Mutating a nanobody against an archaeal DUF357 protein

The surface that the nanobody covers on its target, a DUF357 domain-containing protein from a Candidatus Aenigmatarchaeota archaeon, is mostly helical. Aliphatic and aromatic side chains lie there among acidic and other polar groups. All structures and binding effects described here are computational estimates, which only experiments could confirm.

The target sequence is: MTEDLQTIAEREVARVDSIVERMSVIDQDRAASLRGVLMSYYQDCKGFFQAGKYLQCIEAAFICWAYVDAGLHLKVFSVPEDMQDIFTV

The starting nanobody is: QVQLQESGGGLVQAGGSLRLSCAASGSSFSGLTMGWYRQAPGKEREFVAGIVGRIYEFYADSVKGRFTISRDNDTVYLQMNSLKPEDTAVYYCAAFRLISGGGSDDKEYWGQGTQVTVSS

Residues are numbered sequentially along each chain, not by an antibody scheme. At the start, the binder's framework residue F47 and CDR2 residues V52, Y56 and F58 cover a hydrophobic patch of target L5, I8, L55, I58 and F62. T33 in CDR1 hydrogen-bonds to target E59, while CDR3 reaches target S40, Y41, D44, F48, K53 and Q56. Each mutant is compared with the parent, the best design so far, and mutations are always in the binder.

The first mutant combines V to F at position 52, L to S at 98 and S to Y at 100, and is predicted to bind far more weakly. In the parent, V52 lies against target L55, E59 and F62, L98 against target F48, Q56, E59 and A60, and S100 hydrogen-bonds to target S40. The mutant cannot be placed reliably, so crowding by the rings and loss of the leucine remain only possible causes.

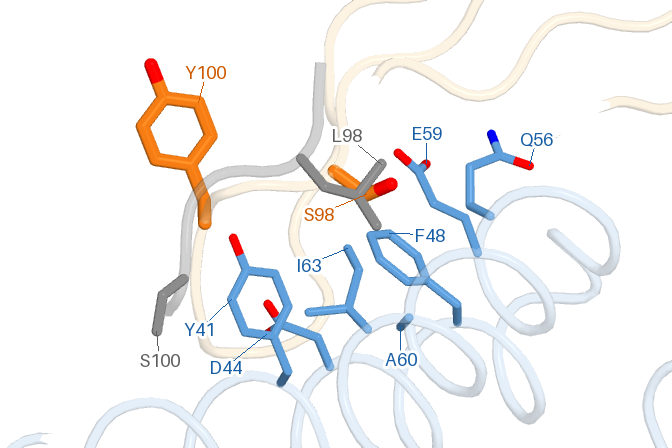
L to S at 98 and S to Y at 100 near target Y41, F48 and E59, with old side chains gray, new ones orange and target residues blue. Only one of the repeated predictions is pictured each time, with dashes for its possible hydrogen bonds; some don't hold up in repeat predictions, and the text doesn't count them.

Changing Y to W at position 56 and L to K at 98 is predicted to weaken binding. In CDR2, tryptophan keeps the tyrosine's contact with target F62. In CDR3, lysine retains target F48, meets Y41 and forms a salt bridge with D44, but leaves Q56, E59 and A60. The charge pair may be poor compensation for the leucine's fit.

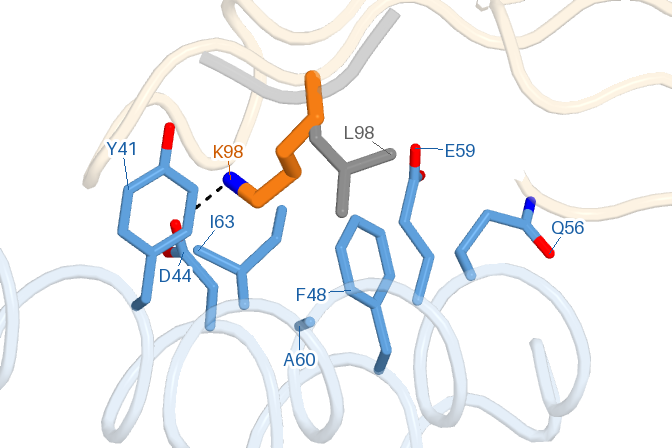
L to K at 98, with target Y41, D44, F48 and E59.

With T to R at position 33 and L to E at 98, the design ranks far worse. No dependable binding mode emerges. Arginine replaces a compact residue that touches target L55 and bonds to E59, while glutamate puts negative charge where leucine adjoins that same acid. Either could be disruptive.

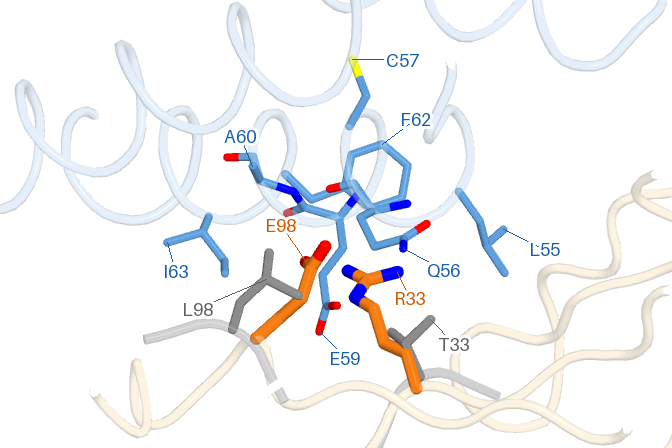
T to R at 33 and L to E at 98, laid onto the parent's pose beside target L55, Q56 and E59.

The pairing of V to R at position 52 with G to N at 102 is predicted to weaken binding greatly. The complex is too uncertain to yield contacts. A long, charged arginine may sit badly between target L55 and F62, even with E59 nearby, and asparagine could restrict CDR3 where glycine grazes target D44.

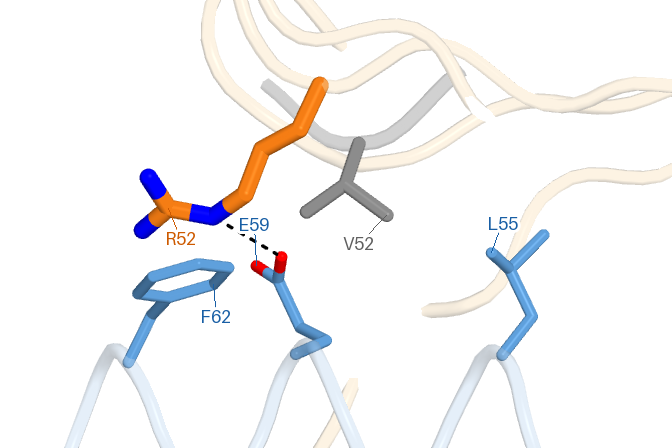
V to R at 52, with target L55, E59 and F62.

A lone mutation, F to Q at position 96, ranks far worse. The phenylalanine in CDR3 rests against target Q56, and without it the nanobody has no convincing placement. So modest a contact hardly explains the loss, and the ring may also support the loop's shape.

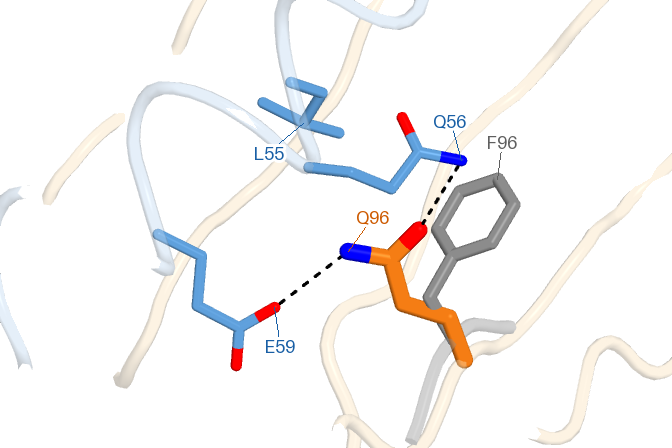
F to Q at 96, with target L55, Q56 and E59.

The mutant carrying F to Y at position 96 and L to T at 98 is predicted to bind more weakly. Tyrosine preserves the contact with target Q56. Threonine keeps target F48 and hydrogen-bonds to E59, but no longer reaches Q56 or A60. Reduced nonpolar coverage is a plausible cause, although the tyrosine hydroxyl may contribute.

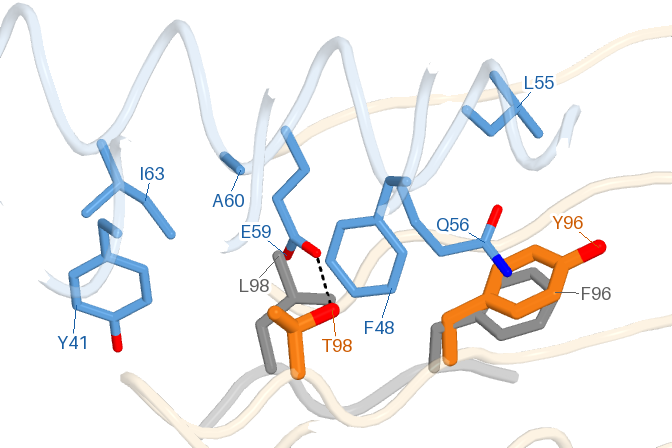
F to Y at 96 and L to T at 98, with target F48, Q56, E59 and A60.

On its own, V to H at position 52 is predicted to weaken binding. Histidine stays against target F62 and hydrogen-bonds to E59, but gives up L55. Binder L32 and T33 gain contacts with target E59, while binder D61 loses target T2. The added polar bonding apparently does not replace an aliphatic side chain on the hydrophobic patch.

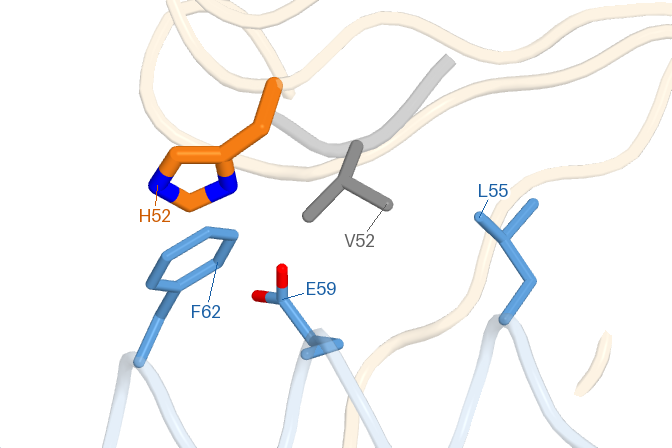
V to H at 52, with target L55, E59 and F62.

Together, G to K at position 50, Y to R at 56 and D to Q at 105 rank far worse. The mutant's orientation is unresolved. In the parent, G50 skims target L55, Y56 lies on target F62, and D105 has no stable partner. Long cationic side chains in CDR2 probably suit this nonpolar surface poorly, though no mutation is isolated.

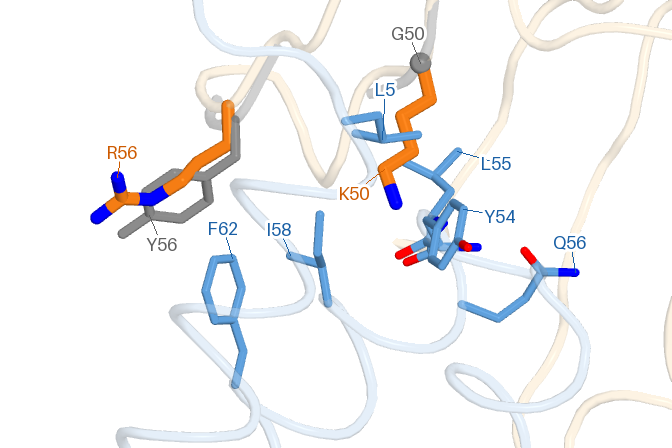
G to K at 50 and Y to R at 56, laid onto the parent's pose near target L55, I58 and F62.

Far weaker binding is predicted for T to R at position 33, S to Y at 100 and G to R at 103. Again no trustworthy complex forms. All three enlarge small residues: T33 bonded to target E59, S100 bonded to target S40, and G103 brushing target D44 and F48. Crowding is a reasonable but unverified explanation.

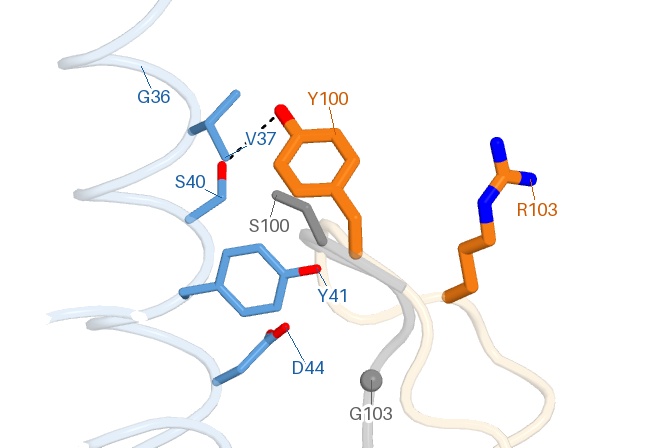
S to Y at 100 and G to R at 103, with target S40, Y41 and D44.

The single mutation S to G at position 104 is predicted to strengthen binding. Serine only grazes target K53, and glycine also lightly approaches D44, G47 and F48. The firmer gains lie elsewhere in CDR3: the G102 backbone hydrogen-bonds to target D44, and D106 forms a salt bridge with target K53 and a hydrogen bond with Q56. Binder S100 loses its bond to target S40. Glycine's backbone freedom seems to let the loop settle against the helix, and this mutant becomes the parent.

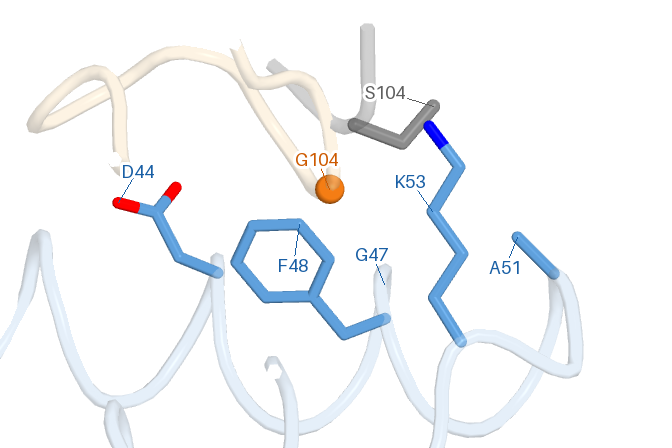
S to G at 104, with target D44, G47, F48 and K53.

Introducing G to P at position 50, Y to H at 56 and L to R at 98 gives a design that ranks worse. Arginine bonds to target S40, forms a salt bridge with D44 and touches Y41 and F48, but leaves Q56, E59 and A60. Proline, like glycine, hardly meets target L55. Histidine loses target F62, and binder V52 lifts off target L55, E59 and F62. This withdrawal of CDR2 may outweigh the arginine's bonds and the gains at binder T33 and S100.

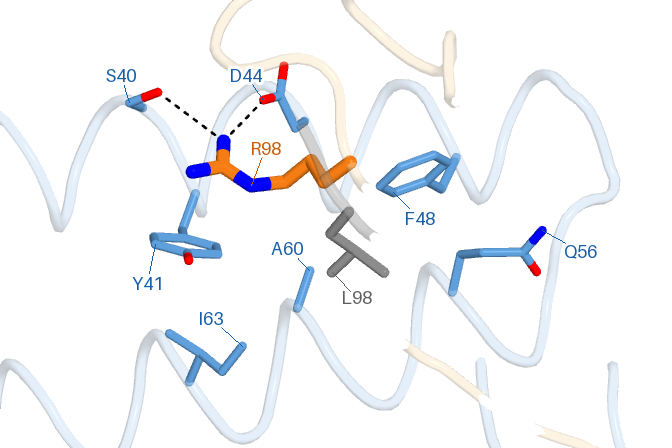
L to R at 98, with target S40, Y41, D44 and F48.

Two conservative mutations, Y to F at position 56 and L to I at 98, leave predicted binding about the same. Phenylalanine keeps target F62, suggesting that the ring matters more than the hydroxyl. Isoleucine retains target F48, E59 and A60 but not Q56, and binder V52 slips from target L55. The parent is retained.

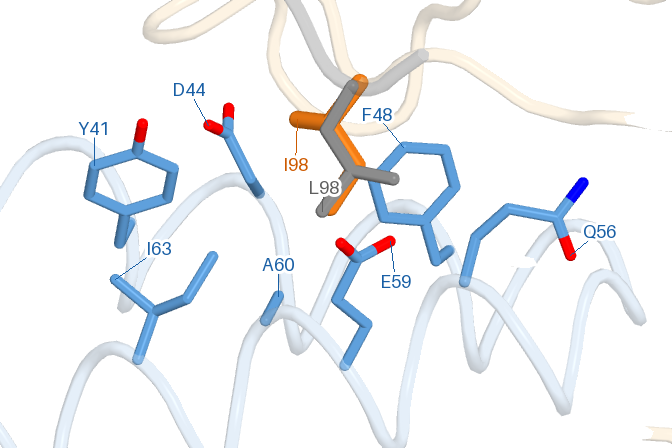
L to I at 98, with target F48, Q56, E59 and A60.

A mutant with L to I at position 98, G to Q at 102 and D to S at 106 is predicted to bind more tightly. Isoleucine exchanges target Q56 for Y41 while holding F48, E59 and A60. Q102 keeps the backbone bond to target D44, and binder G104 adds another, though V52 loses target L55. S106 preserves the contact with target F48 and the bond to Q56, but gives up the salt bridge with K53. Removing negative charge near target D44 might help, but credit cannot be divided. All three mutations are carried forward.

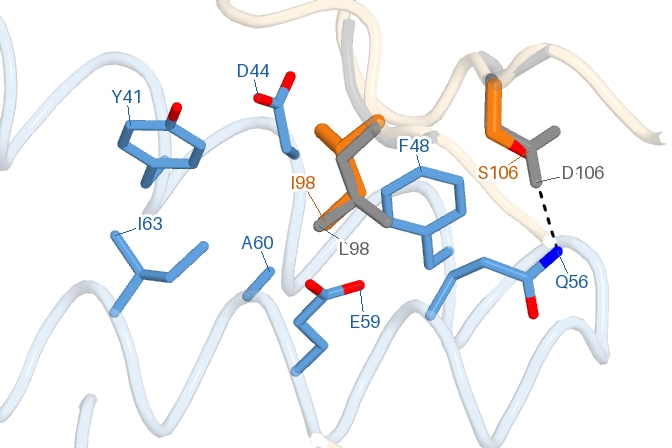
L to I at 98 and D to S at 106, with target Y41, D44, F48 and Q56.

F to S at position 96, made alone, ranks worse. Serine still touches target Q56, whose hydrogen bond passes from binder S106 to E108. As with glutamine, the result suggests that the ring supplies bulk or loop support that a polar replacement lacks.

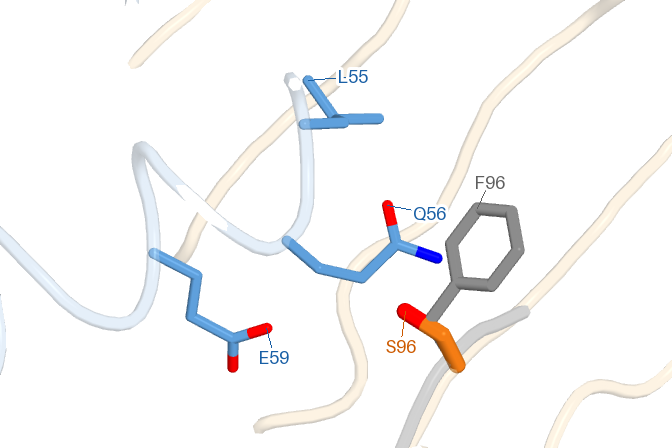
F to S at 96, with target L55, Q56 and E59.

Combining V to I at position 52 with S to P at 100 is predicted to strengthen binding. The parent's valine touches target E59 and F62, whereas isoleucine also reaches L55 and I58, and binder F58 gains target L55. Proline keeps the contact with target Y41, at a site where serine has already lost its hydrogen bond. Fuller hydrophobic packing and a stiffer CDR3 may both contribute, and this mutant becomes the parent.

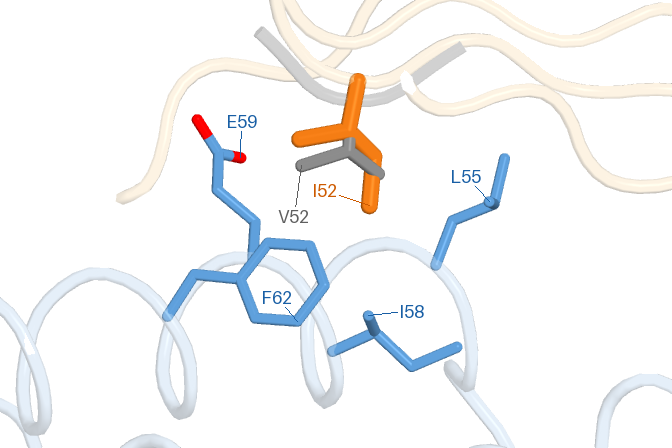
V to I at 52, with target L55, I58, E59 and F62.

With I to K at position 98 and Q to R at 102, predicted binding is far weaker. Lysine touches target Y41, E59 and I63 but abandons F48 and A60, and arginine loses the backbone bond to target D44. Binder F47 also leaves target L55, and S106 loses its bond to target Q56. Neither new charge forms a salt bridge to offset these losses.

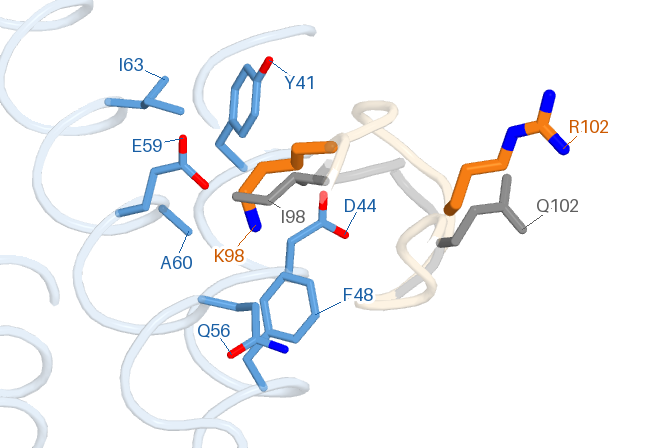
I to K at 98 and Q to R at 102, with target Y41, D44, F48 and E59.

The best design overall carries I52, I98, P100, Q102, G104 and S106. It ranks far better than the start, and its interface is predicted with confidence.

Its sequence is: QVQLQESGGGLVQAGGSLRLSCAASGSSFSGLTMGWYRQAPGKEREFVAGIIGRIYEFYADSVKGRFTISRDNDTVYLQMNSLKPEDTAVYYCAAFRIIPGQGGDSKEYWGQGTQVTVSS

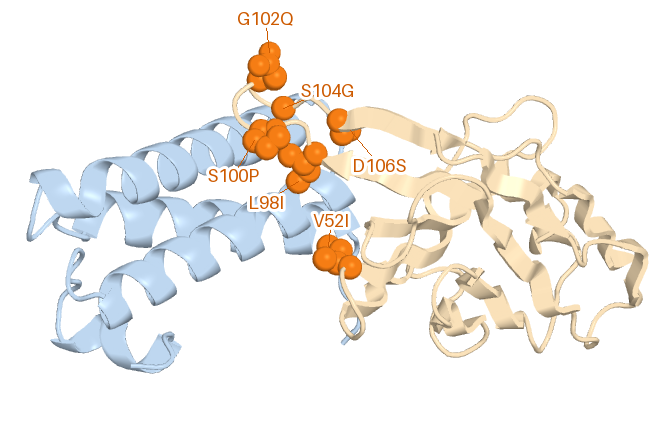
The whole final complex, with the target pale blue, the binder pale orange and side chains that differ from the start as orange spheres.

The predictions favor nonpolar coverage of target L5, I8, L55, I58 and F62, supplied by binder F47 and F58, a branched aliphatic residue at 52 and tyrosine or phenylalanine at 56. In CDR3, they favor phenylalanine at 96 against target Q56, and leucine or isoleucine at 98 against target F48, E59 and A60. Target D44 is engaged by the backbone of binder residues 101 to 104, with glycine preferred to serine at 104 and proline accommodated at 100. Binder T33, S106 and E108 provide polar links to target E59, Q56 and K53, respectively. The changes to avoid are polar replacements at 52, 96 and 98, and added long, charged side chains: every mutant with a new lysine or arginine ranks worse, although each also carries other mutations.